Biochemist: How does the starting design, a 90-residue minibinder, sit on the chemotaxis protein CheX from Clostridia?

The target is: MKAEYVNPFYQATINVFKLMLDIDVMRDTSKALQQMLGKQEVGVIIEVEGDLSGYILYRFPDTMILEMVKIMSGLEFDQVDSFVTSALAEVSNIISGNAVSSLFNQNYRCNIKPPRIVLEDSKPICLECPPGEPVLRLPLQTPIGKLEIDMALKETSQRVQ

The starting binder is: GPGDLTYEEANALSNDVFSQIRKIDDEIEKGGDSKKIAKKIGKVAEKVGKAAERVAKQDSLPLFIKVLVLALLTEKVAKKLLKRDLAKAQ

The two are predicted to dock like this:
């Protein structure tokens, strides 16, 4: 996985969180196993197609999502429902669209498909790729919680004109 | 008016609005002209408002949330400009 695919998603996450939530985002270099903390989480899967192909998975703890929606809307939610997950999907879609626009400036012409919500109660959400396909995990930290971006992107073997 | 707002149209609107808001935010931070910035915010608000009117007649939570997010973002940048301008007046 090349750094030039990763940096656009990292920078887009920083920019979107700052603009929408007024929150700074940094790489999480701790050894904490946040997926093993017993927290419930929500995943947003976005398919990338074009010069790069694959999937992006955004993973958010439930408590972080509730705080994000509170900051955005001014309304307090105590449970993750379809309104909350739809708002999360749109934030993730904006991040991905921003990242794809940045990839275009690097000569990678890509589109994204509509986001899909993934819910899991009892185990961490993960991208399931064929054996031998690498998944890069980008753990991030913010004042309202820790999220992770999992990426499985590769160059498409043939270009279409 | 025009028919239902499609997901493709809403997604294109989302990308356009976010891009414009980022530029507006940068102009605010750099001390740009208040009248020019307010005009840009007004144009963005008009685009979002027209989409909101279309979505109000549809039964789609994802489209409603998408437009709501854009409206909240537009309001946020408008408040940021006002806060900057009040600070300058002191």
């Amino acid at each position: 996985m090349k750094a030039e695919y990763v940096n656009p998603f990292y920078q887009a996450t920083i920019n979107v969180f700052k603009l929408m939530l007024d929150i700074d985002v940094m790489r999480d270099t701790s050894k904490a196993l946040q997926q093993m903390l017993g927290k419930q989480e929500v995943g947003v899967i976005i398919e990338v197609e074009g010069d790069l192909s694959g999937y992006i998975l955004y993973r958010f703890p439930d408590t972080m999502i509730l705080e994000m929606v509170k900051i955005m809307s001014g309304l307090e939610f105590d449970q993750v429902d379809s309104f909350v997950t739809s708002a999360l999907a749109e934030v993730s879609n904006i991040i991905s669209g921003n990242a794809v626009s940045s990839l275009f400036n690097q000569n990678y012409r890509c589109n994204i498909k509509p986001p899909r919500i993934v819910l899991e109660d009892s185990k961490p959400i993960c991208l399931e790729c064929p054996p031998g396909e690498p998944v890069l995990r980008l753990p991030l930290q913010t004042p309202i919680g820790k999220l992770e971006i999992d990426m499985a992107l590769k160059e498409t073997s043939q270009r279409v004109q | 008016g025009p028919g239902d707002l499609t997901y493709e149209e809403a997604n294109a609107l989302s990308n356009d609005v976010f891009s414009q808001i980022r530029k507006i935010d940068d102009e605010i931070e750099k001390g740009g002209d208040s009248k020019k910035i307010a005009k840009k915010i007004g144009k963005v608000a008009e685009k979002v408002g027209k989409a909101a009117e279309r979505v109000a007649k549809q039964d789609s939570l994802p489209l409603f949330i998408k437009v709501l997010v854009l409206a909240l973002l537009t309001e946020k940048v408008a408040k940021k400009l006002l806060k900057r301008d009040l600070a300058k007046a002191q």

Structural biologist: Every structure and binding outcome here is computed, and nothing is measured. The binder uses its first and third helices. On helix 1, Phe18 rests against the target's Val16, Leu19, Ile94 and Asn98, while Tyr7 reaches a target loop at Pro114. On helix 3, Ile65 and Leu68 meet target Phe83, Lys66 pairs with target Glu90, and Leu73 and Lys76 cover target Leu19 and Met20.

Biochemist: Would F18K with K66R tighten or loosen the predicted grip?

Structural biologist: Loosen it greatly, leaving no reliable placement on the target. Arginine keeps the charge facing target Glu90, but lysine puts a charge where binder Phe18 meets a largely hydrophobic patch, which is probably costly.

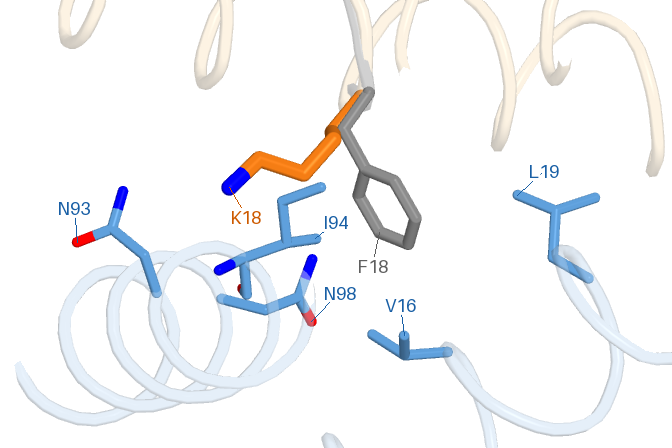
F18K is overlaid on the earlier pose, with the old side chain gray, the new one orange, and target residues including Val16, Leu19 and Ile94 blue. Throughout, dashed lines are the polar contacts of just the one model drawn; the text goes by what most predictions agree on, which may be fewer bonds.

Biochemist: Is N11H with F18M and V69A an upgrade for binding?

Structural biologist: No, it's a large predicted downgrade, with no clear binding mode. The substitutions alter binder Asn11's hydrogen-bonding group beside target Asn93, remove the Phe18 ring and shorten Val69 against target Met72 and Glu90. Any could be responsible.

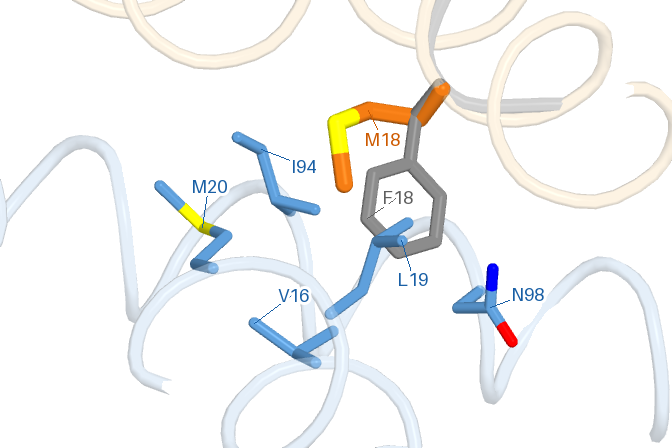
F18M is overlaid on the earlier pose near target Val16, Leu19 and Ile94.

Biochemist: How does the Y7L, N15Y, K76M mutant compare with the start in affinity?

Structural biologist: It is predicted to fall far short, and its position is uncertain. The binder gives up a ring against target Pro114, adds bulk near target Gly97 and loses a charge beside target Leu19 and Met20.

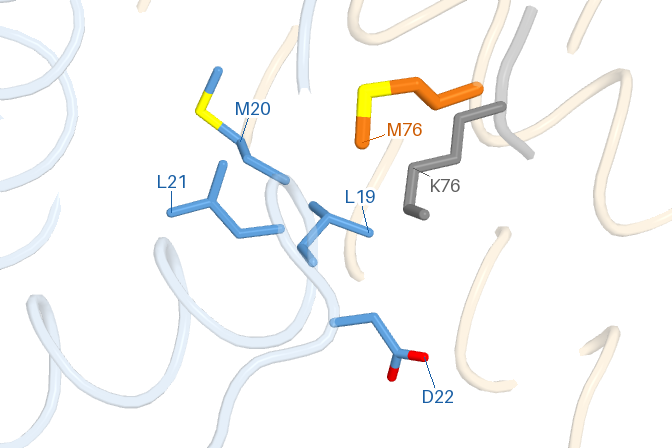
K76M is shown with target Leu19, Met20 and Asp22.

Biochemist: Would F18R, I21Y and L61F strengthen or weaken the hold?

Structural biologist: Weaken it sharply in the prediction, with no dependable pose. Arginine brings charge to the hydrophobic patch, while larger rings replace the binder side chains touching target Leu19 and Ser82. Both charge burial and crowding are plausible.

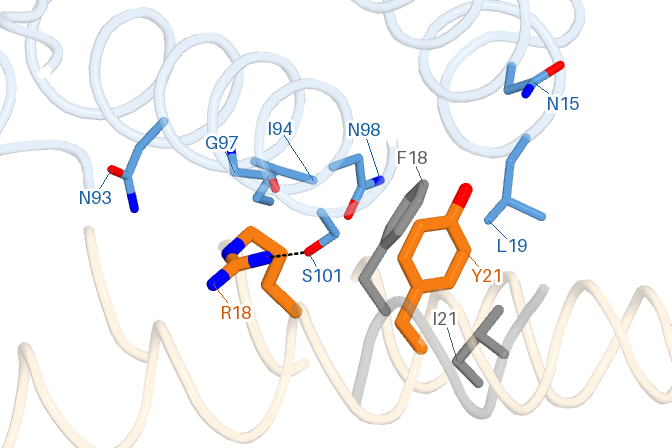
F18R and I21Y appear with target Asn15, Leu19, Ile94 and Asn98.

Biochemist: Is L61S with I65L an improvement on the start?

Structural biologist: No, expected binding is far worse, and the mutant finds no settled position. Serine offers less surface to target Ser82. Leucine branches differently from isoleucine and may fit less well against target Phe83, Ser86 and Ala87.

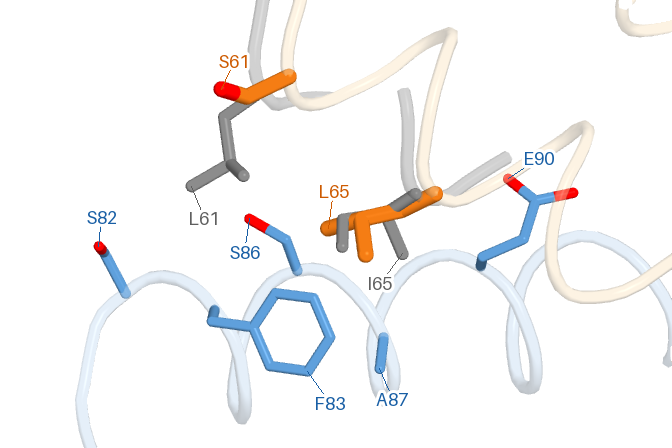
I65L and L61S are shown with target Ser82, Phe83, Ser86 and Ala87.

Biochemist: Where does S14K with F18L stand against the start?

Structural biologist: Far below it in predicted affinity, without a trustworthy pose. A long, charged lysine replaces a serine that only grazes target Ile94, and the neighboring binder ring disappears. Their effects can't be separated.

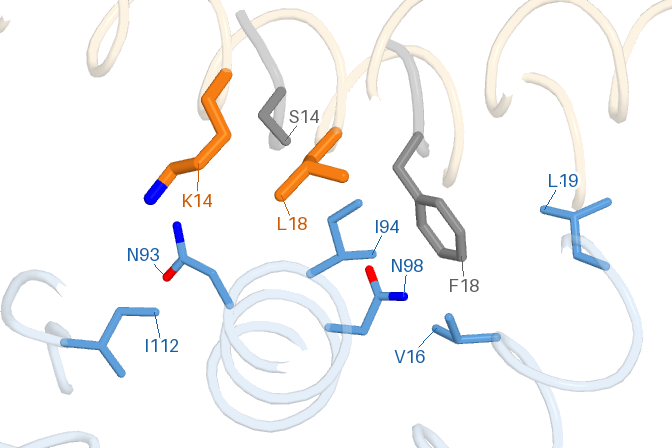
F18L and S14K appear with target Leu19, Asn93 and Ile94.

Biochemist: Would F18V with K66R tighten or loosen the modelled grip?

Structural biologist: Tighten it, and both carry forward. Binder Arg66 keeps the salt bridge to target Glu90 and also reaches Asn93 and Ile94, though binder Val18 only brushes its patch. Binder Tyr7 gains hydrogen bonds to target Asn93 and the Lys113 backbone, while binder Asn11 and Arg22 lose theirs. Since K66R also accompanies F18K, valine is favored over lysine here, but not necessarily over phenylalanine.

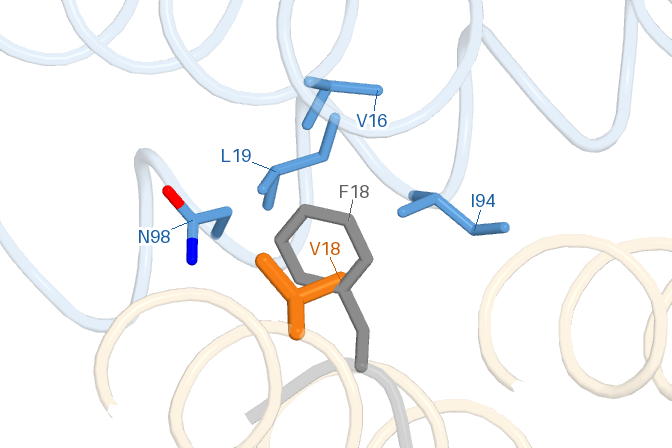
F18V is shown with target Val16, Leu19, Ile94 and Asn98.

Biochemist: Is I65V with L70F and K76E an upgrade over the best design so far?

Structural biologist: No, it's a steep computed downgrade, with no convincing placement. Valine trims the side chain against target Phe83, and phenylalanine adds bulk near target Ile94. Glutamate reverses a charge and might be repelled by target Asp22.

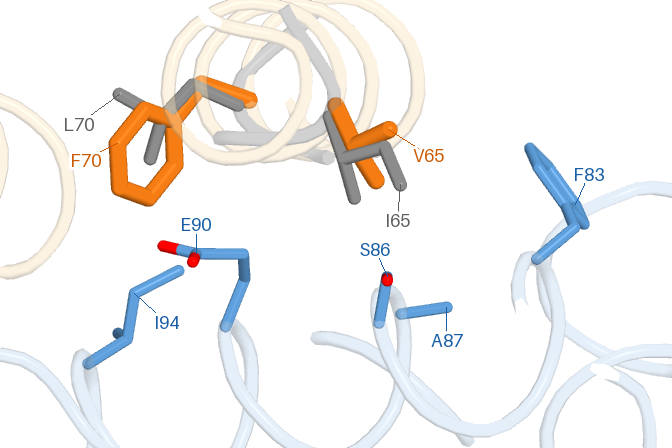
I65V and L70F are overlaid on the earlier pose near target Phe83, Glu90 and Ile94.

Biochemist: How does Y7W with R66A compare in affinity?

Structural biologist: It is predicted to outperform the best design so far, and takes its place. Binder Trp7 gives up tyrosine's hydrogen bonds but spreads across target Ile112, Lys113, Pro114 and Pro115, and prolines often pack well against broad rings. Binder Ala66 still touches target Glu90, without the salt bridge. Meanwhile binder Ser14 hydrogen-bonds to that glutamate, and Asn11 regains target Asn93. Either substitution could drive the gain.

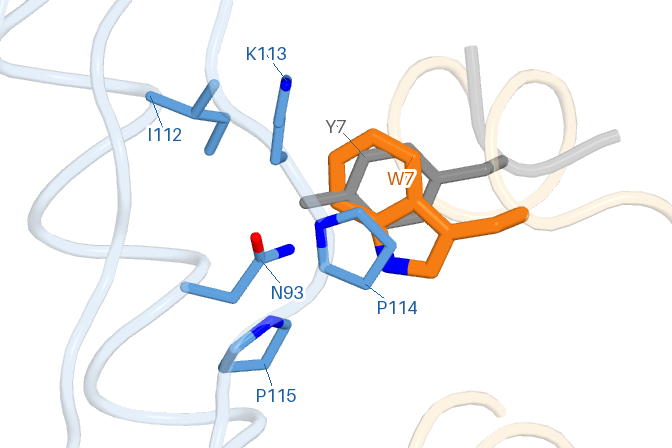
Y7W appears with target Ile112, Lys113, Pro114 and Pro115.

Biochemist: Would W7V, I65L and L72D tighten or loosen the grip?

Structural biologist: Loosen it badly, by prediction, and the pose becomes unreliable. Valine probably cannot cover the target loop as tryptophan does, leucine reshapes the contact with target Phe83, and aspartate puts charge where leucine lay against target Ser73.

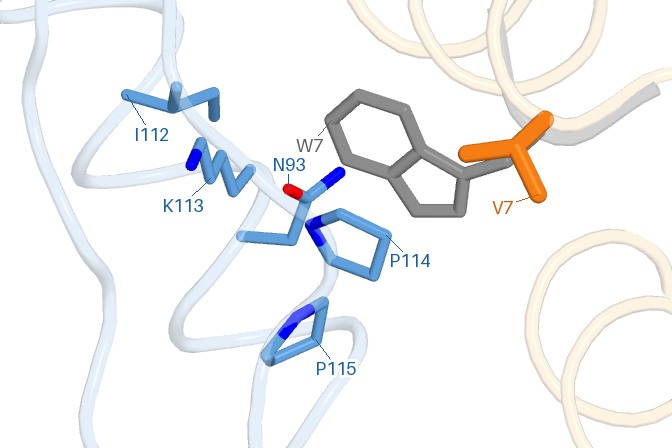
W7V is overlaid on the earlier pose beside target Ile112 through Pro115.

Biochemist: Is P62R with L68Q and K76R a step up?

Structural biologist: No, it's a long step down in expected binding, with no clear docking position. Binder Pro62, near target Ser86, becomes large and charged, and target Phe83 loses a hydrophobic partner. Arginine may also miss binder Lys76's current bonds to target Asp22 and the Leu19 backbone.

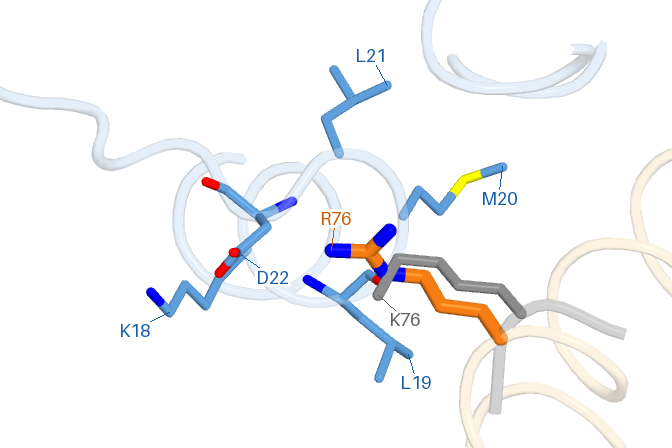
K76R is shown with target Leu19, Met20 and Asp22.

Biochemist: How does V18I with L61I compare with the best design so far?

Structural biologist: It falls far short in computed affinity. Binder residue 18 still meets target Ile94, but residue 61 leaves target Ser82 and only skims Ser86. Contacts with target Ile112 and Ala87 also disappear, as does the hydrogen bond to the Leu19 backbone. Conservative substitutions can apparently disturb distant packing.

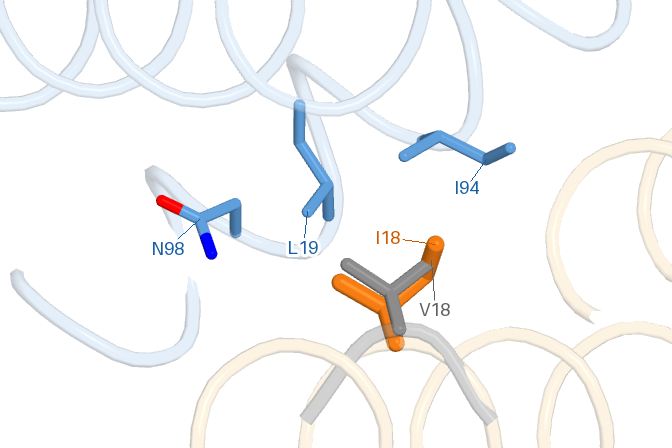
V18I appears with target Leu19, Ile94 and Asn98.

Biochemist: Would V18F, R22Q and D25S strengthen or weaken the predicted hold?

Structural biologist: Strengthen it, so all three are kept. Where valine met target Ile94, the restored ring also spans Asn15, Val16 and Leu19. Binder Gln22 and Ser25 make only glancing contact, and Lys76 loses its hydrogen bond to the target backbone. Fuller coverage of the hydrophobic patch is a plausible reason, though the ring's contribution isn't isolated.

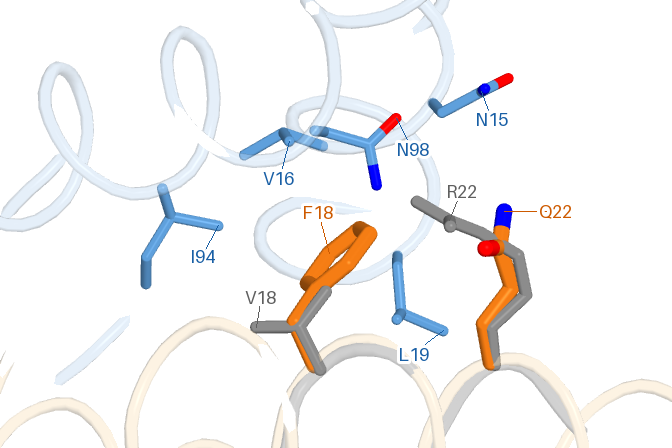
V18F and R22Q are shown with target Asn15, Val16, Leu19 and Ile94.

Biochemist: Is A66L with L72M an upgrade over that design?

Structural biologist: No, it's a major predicted downgrade. Binder Leu66 stays against target Glu90, and the new methionine reaches the target's Met72 as well as Ser73. However, binder Lys76 loses its salt bridge to target Asp22, so the added packing may come with a poorer overall fit.

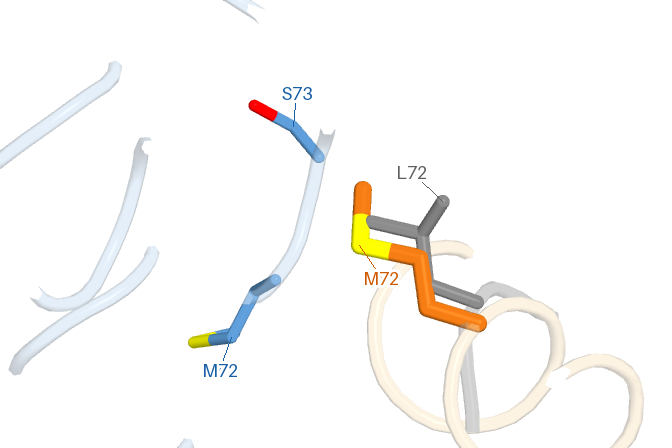
L72M appears with the target's Met72 and Ser73.

Biochemist: How does Q22M with D26E compare in affinity?

Structural biologist: It is predicted to match the best design so far closely, and neither substitution is kept. Binder Met22 settles against target Leu19, which glutamine only grazed, without evident benefit. Binder residue 26 has no lasting target contact in either form.

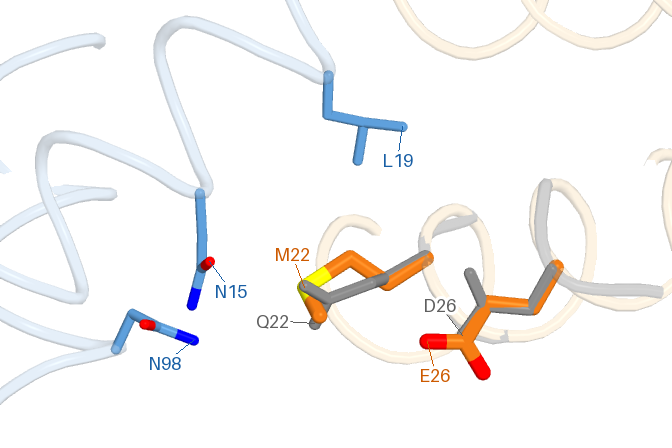
Q22M and D26E are shown with target Asn15, Leu19 and Asn98.

Biochemist: Would S25A with I65W tighten or loosen the grip?

Structural biologist: Loosen it greatly, as modelled. Binder residue 25 remains peripheral. Tryptophan keeps isoleucine's partners, adds the target's Val69, Met72 and Glu90, and hydrogen-bonds to its Phe83 backbone. But binder Ser14, Leu68 and Val69 lose their interactions with target Glu90, Phe83 and Ala87, respectively. The big ring may displace its neighbors.

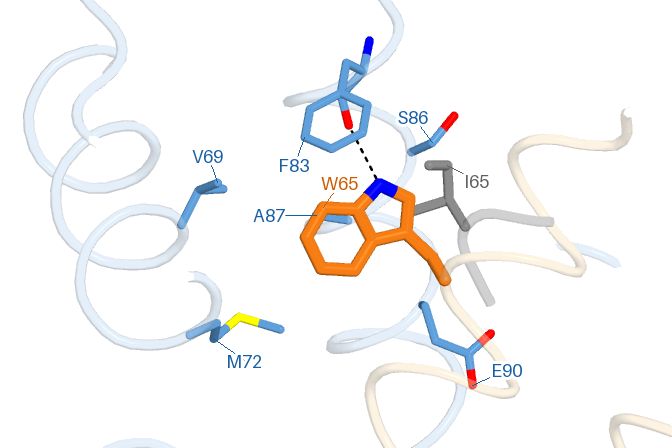
I65W appears with target Val69, Met72, Phe83 and Glu90.

Biochemist: Is L70F with L73F an improvement?

Structural biologist: No, predicted binding is far worse. Binder Phe70 hardly reaches the target, while Phe73 adds target Ile94 to its Leu19 and Met20 contacts. Packing on target Ala87 and the salt bridge to Asp22 are lost, perhaps because the rings shift helix 3.

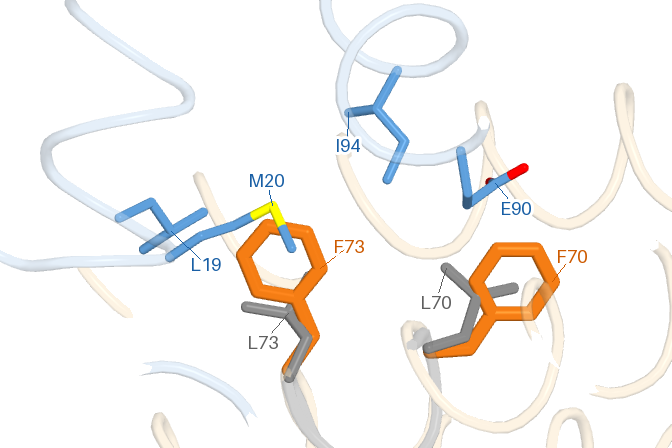
L73F and L70F are shown with target Leu19, Met20, Glu90 and Ile94.

Biochemist: Where does P62H with A66H stand against the best design so far?

Structural biologist: Far behind in expected affinity. Binder residue 62 trades a faint contact with target Ser86 for one with Pro115, and binder His66 gains a hydrogen bond to target Glu90. These contacts don't explain the drop.

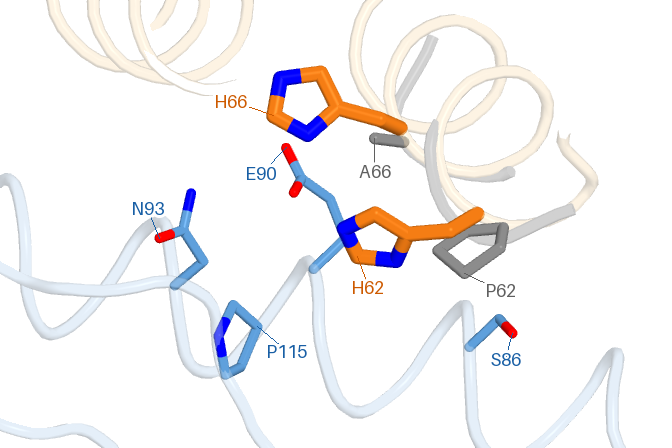
A66H and P62H appear with target Ser86, Glu90, Asn93 and Pro115.

Biochemist: Which design is best overall?

Structural biologist: The one carrying Y7W, R22Q, D25S and K66A relative to the start, with Phe18 restored. It has a confidently modelled interface and is predicted to bind far better than the start.

Its sequence is: GPGDLTWEEANALSNDVFSQIQKISDEIEKGGDSKKIAKKIGKVAEKVGKAAERVAKQDSLPLFIAVLVLALLTEKVAKKLLKRDLAKAQ

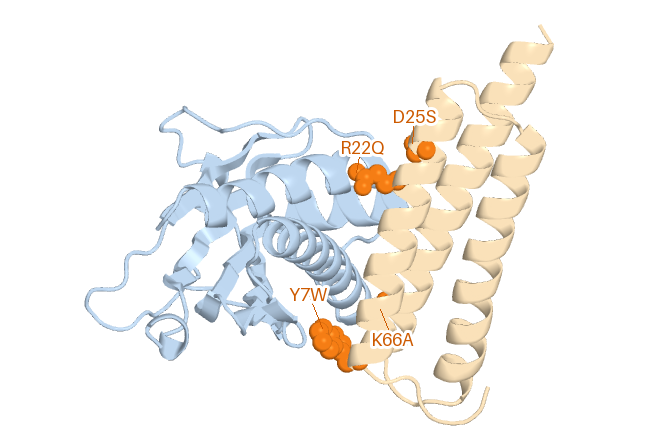
The final complex shows the target in pale blue and the binder in pale orange, with side chains that differ from the start as orange spheres.

Biochemist: So what does this target want from a binder?

Structural biologist: On helix 1, the predictions favor Trp7 against the target's proline-containing loop and Phe18 over its Val16, Leu19 and Ile94, with binder Ile21 alongside. Between the rings, small polar Asn11 and Ser14 hydrogen-bond to target Asn93 and Glu90. On helix 3, they favor a medium-sized aliphatic surface of Leu61, Ile65, Leu68, Val69, Leu72 and Leu73, with a small Ala66 and a positive Lys76 facing target Asp22.

They disfavor charge at binder position 18, polar replacements along that aliphatic surface, reshaping Ile65, and added rings on helix 3, even when these make new contacts. Because the substitutions come in groups, these preferences are firmer for the combinations than for any single residue.